Researcher: The target is an Enterobacterales fimbrial protein: MKGWQQVMAAWLLLAGSMVQAAETTLGGVPVAVTLTNLPKITVEKPGGGWYDTVTLSNSAGSDITRYRAQVPIEVKIRNERDFRVSLMNPLVLTHETQPGLAFTTEEVAFGRDAGSLLALGTAPVDFSNPAVVGDTSMGSYLLSVLARQPLGVLGTISGNYVGQLVLMFEVKV

The starting antibody Fv is: VH: QVQLVQSGAEVKKPGASVKVSCKAFGYTKTLQYVHWVRQAPGQGLEWVGWINLKNGGTNYAQKFQGRVTMTRDTSISTAYMELSRLRSDDTAVYYCARSSHRIDALEIWGQGTMVTVSS VL: DIQMTQSPSSVSASVGDRVTIACRASESIEYNLNWYQQRPGKAPQLLIYAAYMRESGVPSRFSGSGSGTDFTLTINSLQPEDFATYYCQQDLSAPLTFGGGTKLEIK

Predicted starting complex, target first:
Amino acid sequence: MKGWQQVMAAWLLLAGSMVQAAETTLGGVPVAVTLTNLPKITVEKPGGGWYDTVTLSNSAGSDITRYRAQVPIEVKIRNERDFRVSLMNPLVLTHETQPGLAFTTEEVAFGRDAGSLLALGTAPVDFSNPAVVGDTSMGSYLLSVLARQPLGVLGTISGNYVGQLVLMFEVKV
Amino acid sequence: QVQLVQSGAEVKKPGASVKVSCKAFGYTKTLQYVHWVRQAPGQGLEWVGWINLKNGGTNYAQKFQGRVTMTRDTSISTAYMELSRLRSDDTAVYYCARSSHRIDALEIWGQGTMVTVSS
Amino acid sequence: DIQMTQSPSSVSASVGDRVTIACRASESIEYNLNWYQQRPGKAPQLLIYAAYMRESGVPSRFSGSGSGTDFTLTINSLQPEDFATYYCQQDLSAPLTFGGGTKLEIK
Repeated sequence: MKGWQQVMAAWLLLAGSMVQAAETTLGGVPVAVTLTNLPKITVEKPGGGWYDTVTLSNSAGSDITRYRAQVPIEVKIRNERDFRVSLMNPLVLTHETQPGLAFTTEEVAFGRDAGSLLALGTAPVDFSNPAVVGDTSMGSYLLSVLARQPLGVLGTISGNYVGQLVLMFEVKV
Repeated sequence: QVQLVQSGAEVKKPGASVKVSCKAFGYTKTLQYVHWVRQAPGQGLEWVGWINLKNGGTNYAQKFQGRVTMTRDTSISTAYMELSRLRSDDTAVYYCARSSHRIDALEIWGQGTMVTVSS
Repeated sequence: DIQMTQSPSSVSASVGDRVTIACRASESIEYNLNWYQQRPGKAPQLLIYAAYMRESGVPSRFSGSGSGTDFTLTINSLQPEDFATYYCQQDLSAPLTFGGGTKLEIK
């Protein structure tokens, strides 16, 4: 056990406890994910189905104020390769009971390669499936969502934060 | 495009300390974290910890708490790992590796630094 | 800590074979699993991240699958340069932990 003041319940306490900002998180941030796509384009998680909720979590490889989700997505299109993706609205992650408390959304990004993910917004972004089998083109993509918790003392920013991510996938003709 | 170059091999006696450097070349704007991973001869990979190059924050595996210190000098794009009170089971190749702000996978690895601890 | 278990510890195979390597996490890590290749005397190299995504430059004969606790790396049509040791690794929570490795040897 490190020589810090044991967190045990122990404490608790309050100001001398600013350590809480370093050790605790706001918990997972559920983001409802809605898929809106036109006919002839299939968008799924690997193995089928869709992500009803994606939870942003404080990750092991980054500082404690950053929350992320990263999930693979499969895109299949009959007789076409090109598609575009947009957000219906900017992603907003807000505190359920305190107006004005929100995560800073750093990026919603999508793409095939970690080093070349493209930021999504309400303006469509173009993509092309890399492979074709029969009359169907296919691609695997990563959806990455990054946000940072609001500024403030952890006890004052605690609580439930939620958001809605509405993705639109459409064939580009 | 990004390359990590580590300092050369070290031979140390038990009880000594070693400081390994990891210098980055190329475009590193998106590679904010430096991880250290070690590999004893004939063994698997073991994570030692990371340092955030932007703010200097660190996170060490429990096994190394109190013996490891990670620092950086951003003016020369270099990260350091110092391990103290060395013992024979610290003999290993020590790798630095970097991850981006978007994914936590270790995309870029240094060539490794062999540290041998023997009496 | 999340423990990562790989099997088998070694595999003998011939060029052209299909090889499957398993990795199990002690608790759900969702898609937070990476695969690395290490050739003898070299540093590890990232192959697969987020369980499914090939790193840039990785040949299509490599594929990852799985979620939760059970994951698989598959190499279709094994090539001479694929004889190496393979490691899985979780990046959901610190400490970052690796599987014990699977050594792929030429038969």

How does it sit?

Modeller: All structures and binding effects here are predictions; none of these antibodies has been made or assayed. Numbering is sequential along each chain, and numbered residues without a VH or VL label are the target's.

In CDR-H3, VH Arg102 and VH Asp104 form salt bridges with Glu107 and Arg68. VH Trp50 meets the loop around Ser62, VL Tyr31 and VL Tyr52 rest against Pro72, and VL Met53 covers Ser140 through Leu142.

Researcher: What do VH Y33I and R102L do?

Modeller: The tyrosine touches Ser62, while the arginine engages Glu107 and Leu117. Predicted binding is much stronger, making this the current lead. The isoleucine keeps Ser62; the leucine meets Ala114 and hydrogen-bonds through its backbone to Gln70. The pose shifts, bonding VL Glu30 to Thr55 and loosening VH Trp50. Better overall seating may outweigh the lost salt bridge.

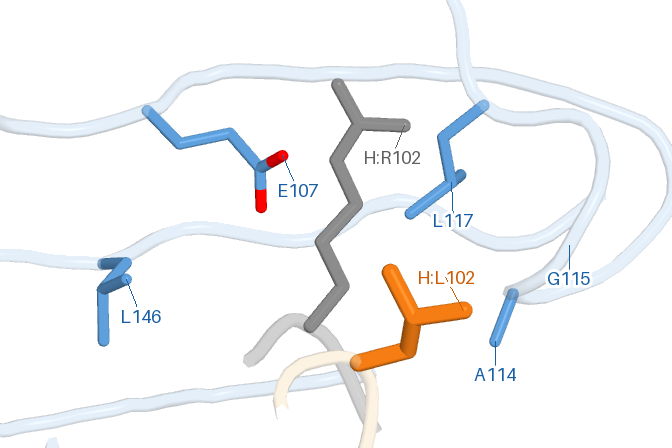
VH R102L near Glu107, Ala114 and Leu117, with the old side chain gray, the new one orange and target residues blue. These views use one predicted model apiece and draw its polar contacts as dashes; the text counts only contacts that most of the models share.

Researcher: And VH Q32H with VL D91E and L96D?

Modeller: The glutamine grazes Ser62 and Asp63, the aspartate's backbone bonds to Ser59, and the leucine covers Ser59 and Ala60. Predicted affinity falls. The first two positions change little, but VL Asp96 only brushes Ser59, suggesting that charge poorly replaces nonpolar packing here.

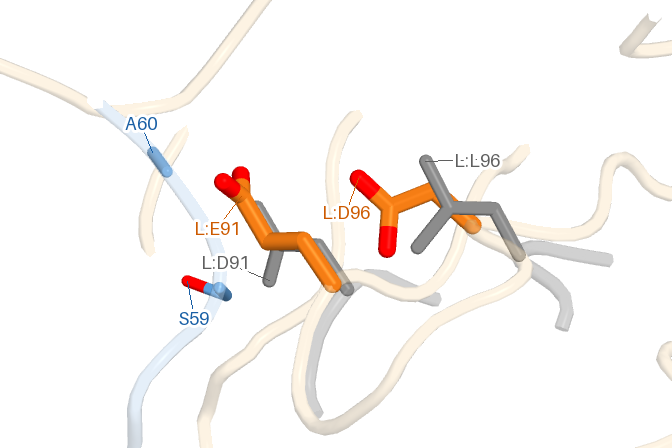
VL D91E and L96D beside Ser59 and Ala60.

Researcher: How about VH T30L and Q32N with VL Y31F?

Modeller: The threonine has no stable partner, the glutamine skims Ser62 and Asp63, and the tyrosine lies against Tyr51, Val71 and Pro72. The combination is computed to be unfavorable. Both VH positions stay peripheral, the phenylalanine exchanges Val71 for Pro46, and VL Leu96 loses Ser59. These small changes offer no clear explanation.

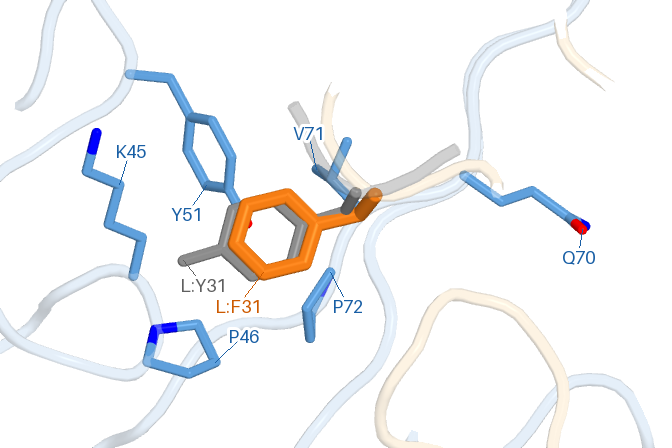
VL Y31F near Pro46, Tyr51, Val71 and Pro72.

Researcher: What about VH D104G and E107I with VL A94D?

Modeller: The aspartate touches Gly61 and pairs with Arg68, the glutamate makes no lasting contact, and the alanine skims Ser59. This is a predicted gain, and all three swaps carry forward. In a shifted pose, the VH Gly104 backbone bonds to Gln70, VH Ile107 reaches Ala114, and VL Asp94 meets Ala60 and bonds to Gly61's backbone. VH Thr30 also bonds to Gly115. Together these probably repay the lost contacts.

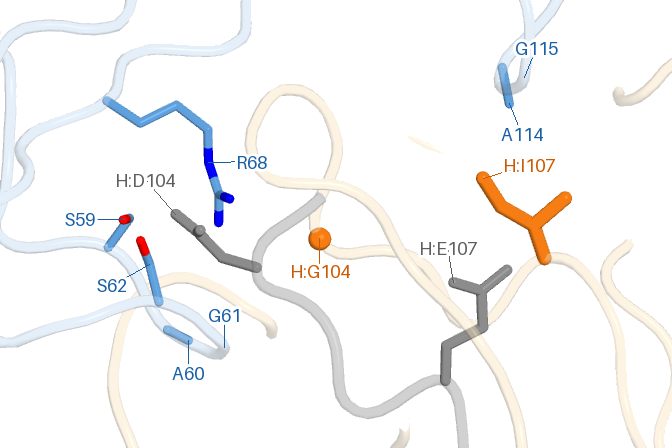
VH D104G and E107I near Gly61, Arg68 and Ala114.

Researcher: What happens with VH L102S and I103W?

Modeller: The leucine now lies across Glu107, Ala109, Ser144 and Leu146 on the target's strands; the isoleucine fits against Ala114, Leu117 and Leu142. Predicted binding is far weaker, and no reliable pose emerges. Serine may cover too little surface, or tryptophan may crowd its neighbors.

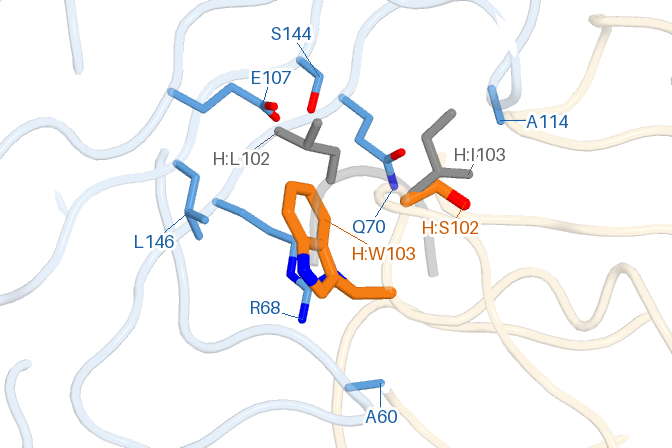
VH L102S and I103W near Glu107, Ala114, Ser144 and Leu146.

Researcher: And VL Y52R with D91Y?

Modeller: The tyrosine rests on Pro46 and Pro72, while the aspartate bonds to Gln70 and, through its backbone, Arg68. Predicted affinity falls sharply. The arginine gains a salt bridge to Glu74 but loses Pro72, the new tyrosine makes neither hydrogen bond, and VH Ile103 leaves Leu142. One new charge pair apparently cannot cover those losses.

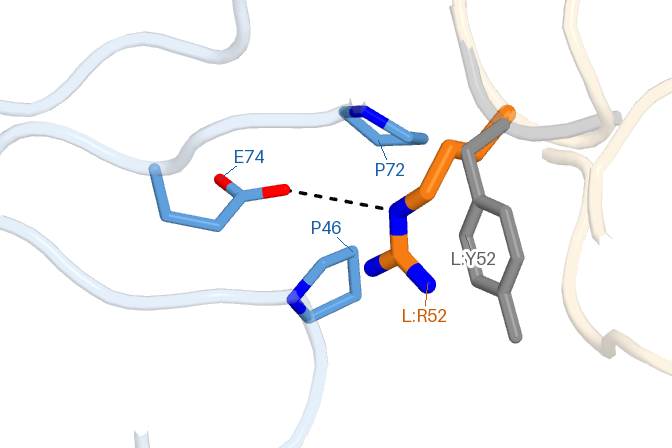
VL Y52R beside Pro46, Pro72 and Glu74.

Researcher: What of VH L102I with VL Y31N and D94S?

Modeller: The leucine spans the strands around Ser144, the tyrosine covers Tyr51 and Pro72, and the aspartate holds Ala60 and Gly61. The result is a large predicted loss. The pose is too uncertain to read, though disturbing three separate contact patches at once could be responsible.

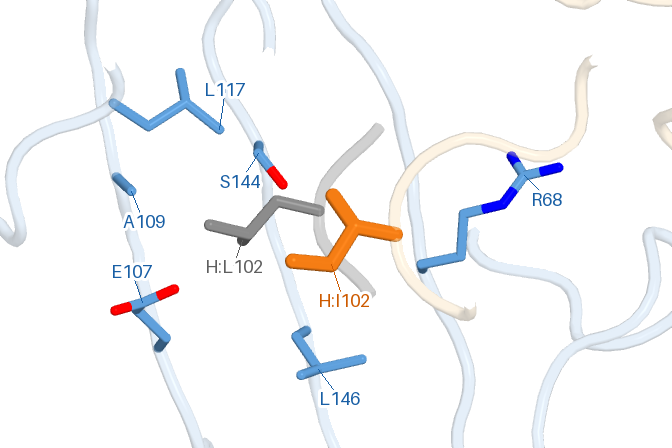
VH L102I near Glu107, Ala109, Ser144 and Leu146.

Researcher: How do VL Y31G and D91E fare?

Modeller: The tyrosine sits against Tyr51 and Pro72, and the aspartate bonds to Arg68 and Gln70. The pair is computed to be strongly unfavorable. Glutamate keeps Gln70 and forms a salt bridge with Arg68, but glycine loses the ring's contacts, and VH Gly104 and VL Asn32 release Gln70. Lost packing and a disturbed hydrogen-bond network may both contribute.

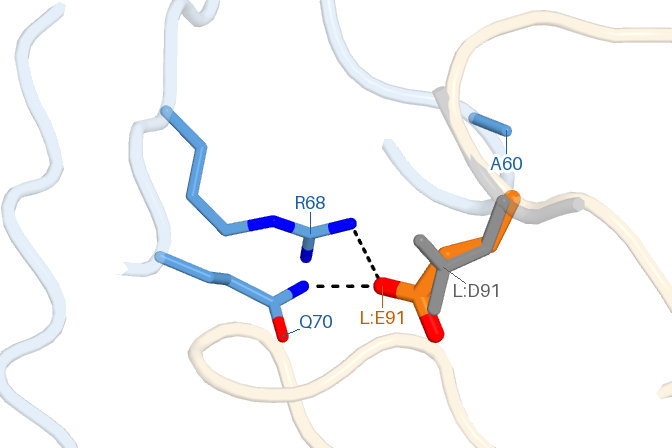
VL D91E near Ala60, Arg68 and Gln70.

Researcher: And VH T30S and W50T with VL L96V?

Modeller: The threonine bonds to Gly115's backbone, the tryptophan covers Gly61 and Ser62, and the leucine touches Ala60. Predicted binding is about the same, so the current lead stays. Valine keeps Ala60, while VH Ser30 and VH Thr50 merely graze the target, suggesting that the contacts surrendered contribute little.

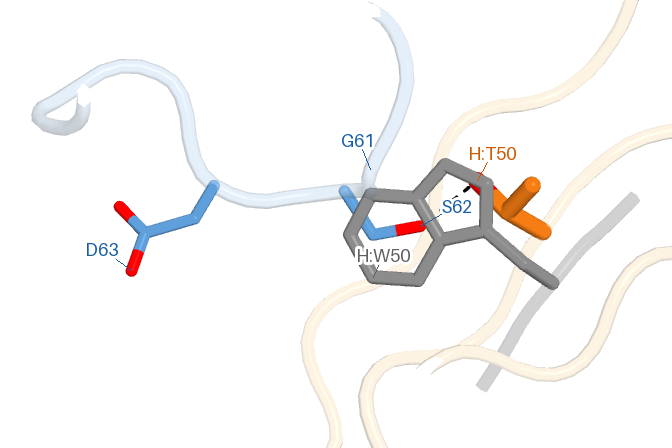
VH W50T beside Gly61, Ser62 and Asp63.

Researcher: What do VH I33L, L102I and I103S do?

Modeller: The old residues touch, respectively, Gly61, the strands around Ser144, and the Ala114, Leu117 and Leu142 patch. Predicted binding is much weaker. VH Leu33 keeps Gly61, but VH Ile102 packs only against Leu146, its backbone bond moving from Ser144 to Arg68. The serine leaves the nonpolar patch, and neighboring backbone bonds disappear. Isoleucine's branching near the backbone and serine's small polar side chain may unseat CDR-H3.

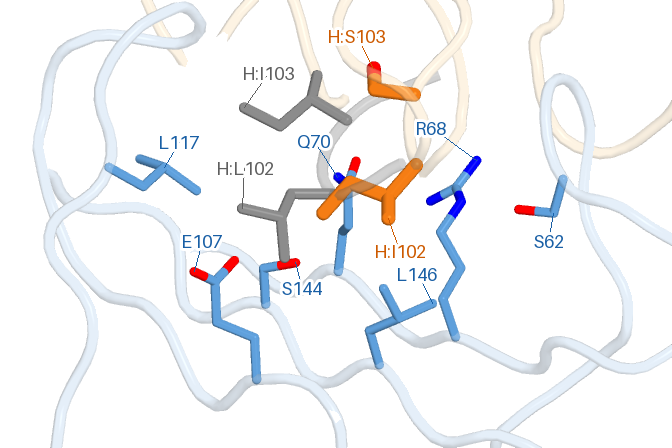
VH L102I and I103S near Arg68, Gln70, Leu117 and Leu146.

Researcher: How about VH T28N, H101L and I103V?

Modeller: The threonine lacks a regular partner. The histidine touches Arg66 and Leu146, with a backbone bond to Arg68, and the isoleucine covers Ala114, Leu117 and Leu142. Predicted affinity rises, and this design becomes the current lead. Asparagine bonds to Gly115's backbone, leucine adds Ser62 to the histidine's contacts, and valine gives up only Leu142. The additions plausibly outweigh that loss, though no swap is isolated.

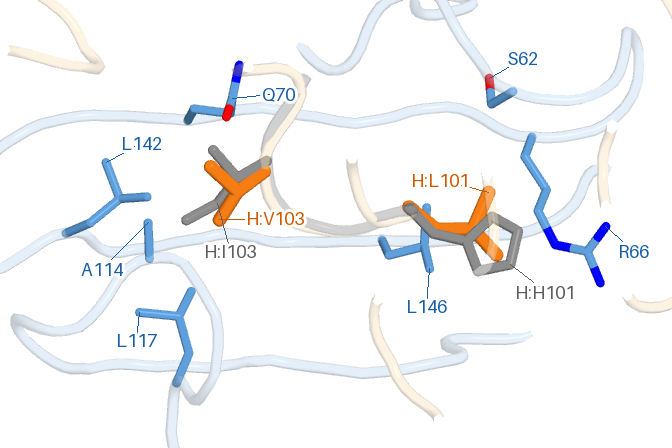
VH H101L and I103V near Ser62, Arg66, Ala114 and Leu117.

Researcher: And VH L101H, L102R and V103I?

Modeller: VH Leu101 touches Ser62, Arg66 and Leu146, VH Leu102 spans the strands around Ser144, and the valine meets Ala114 and Leu117. This brings a predicted loss. Histidine drops Ser62, isoleucine regains Leu142, and arginine pairs with Glu107 and reaches Leu117 but leaves Leu146. VL Leu92 and VL Leu96 both lose Ala60. Accommodating the long arginine may cost more than its salt bridge returns.

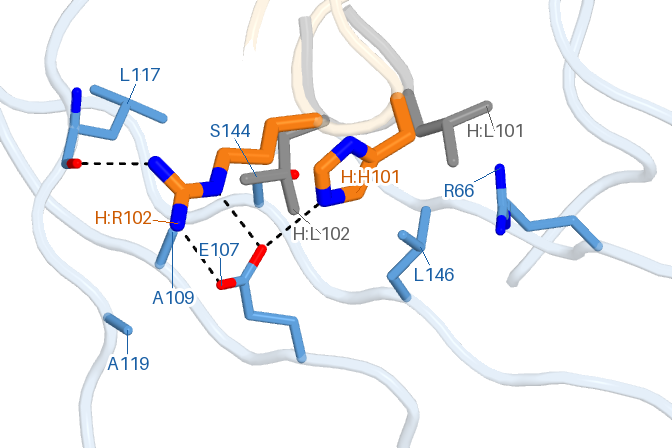
VH L102R and L101H near Arg66, Glu107, Leu117 and Leu146.

Researcher: What about VH K29P with VL M53L?

Modeller: The lysine makes no persistent contact; the methionine covers Arg112 and Ser140 through Leu142. Predicted affinity is essentially unchanged, and neither swap is kept. Proline stays uninvolved, while leucine trades Arg112 for Pro72, probably supplying equivalent nonpolar coverage.

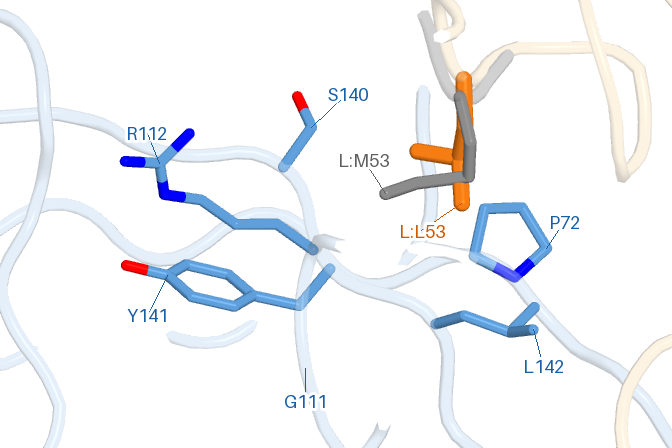
VL M53L near Pro72, Arg112, Tyr141 and Leu142.

Researcher: What happens with VH L101W and L102Y plus VL E30D?

Modeller: The leucines share Leu146, one also reaching Ser62 and Arg66, the other Glu107, Ala109 and Ser144. The glutamate brushes Thr55. Predicted binding is weaker. Tryptophan loses Ser62, tyrosine bonds to Glu107 and reaches Leu117, and aspartate leaves Thr55. VL Leu92 also loses its backbone bond to Ala60, hinting that the larger rings disturb the seating.

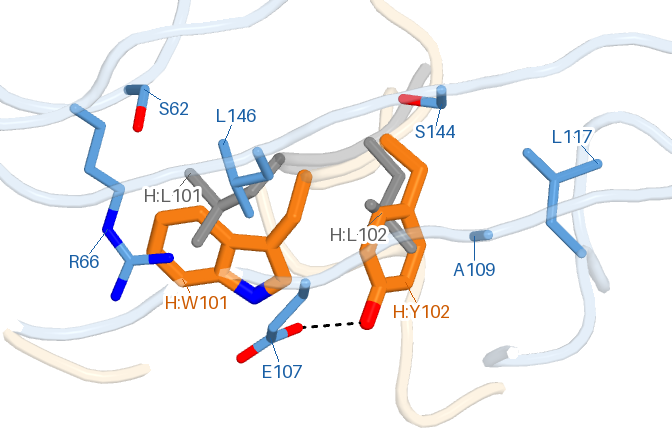
VH L102Y and L101W near Ser62, Arg66, Glu107 and Leu146.

Researcher: Which design is best overall?

Modeller: The one carrying VH T28N, Y33I, H101L, R102L, I103V, D104G and E107I with VL A94D. Its modelled interface is confident, and predicted binding is much stronger than at the start: VH: QVQLVQSGAEVKKPGASVKVSCKAFGYNKTLQIVHWVRQAPGQGLEWVGWINLKNGGTNYAQKFQGRVTMTRDTSISTAYMELSRLRSDDTAVYYCARSSLLVGALIIWGQGTMVTVSS VL: DIQMTQSPSSVSASVGDRVTIACRASESIEYNLNWYQQRPGKAPQLLIYAAYMRESGVPSRFSGSGSGTDFTLTINSLQPEDFATYYCQQDLSDPLTFGGGTKLEIK

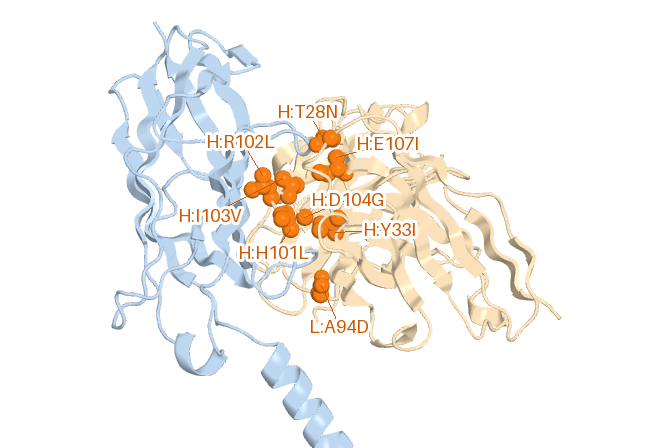
The final complex, with the target pale blue, the binder pale orange and side chains that differ from the start as orange spheres.

Researcher: So what does this target want from a binder?

Modeller: The predictions favor a largely aliphatic CDR-H3: VH Leu101 and VH Leu102 over Leu146, valine or isoleucine at VH 103 against Ala114 and Leu117, a compact VH Gly104, and VH Ile107 beside Ala114. That loop's backbone bonds to Arg68, Ser144 and Gln70. Around it, they favor VL Tyr31 and VL Tyr52 on Pro72, nonpolar residues at VL 53 and 96, and hydrogen bonds from VL Asp91, VL Asp94 and VH Asn28.

Because the swaps come in groups, individual preferences remain inferences. Still, the predictions argue against charged, polar, aromatic or beta-branched replacements at VH 102, serine or tryptophan at VH 103, removing those VL tyrosines, and trading good packing for a salt bridge.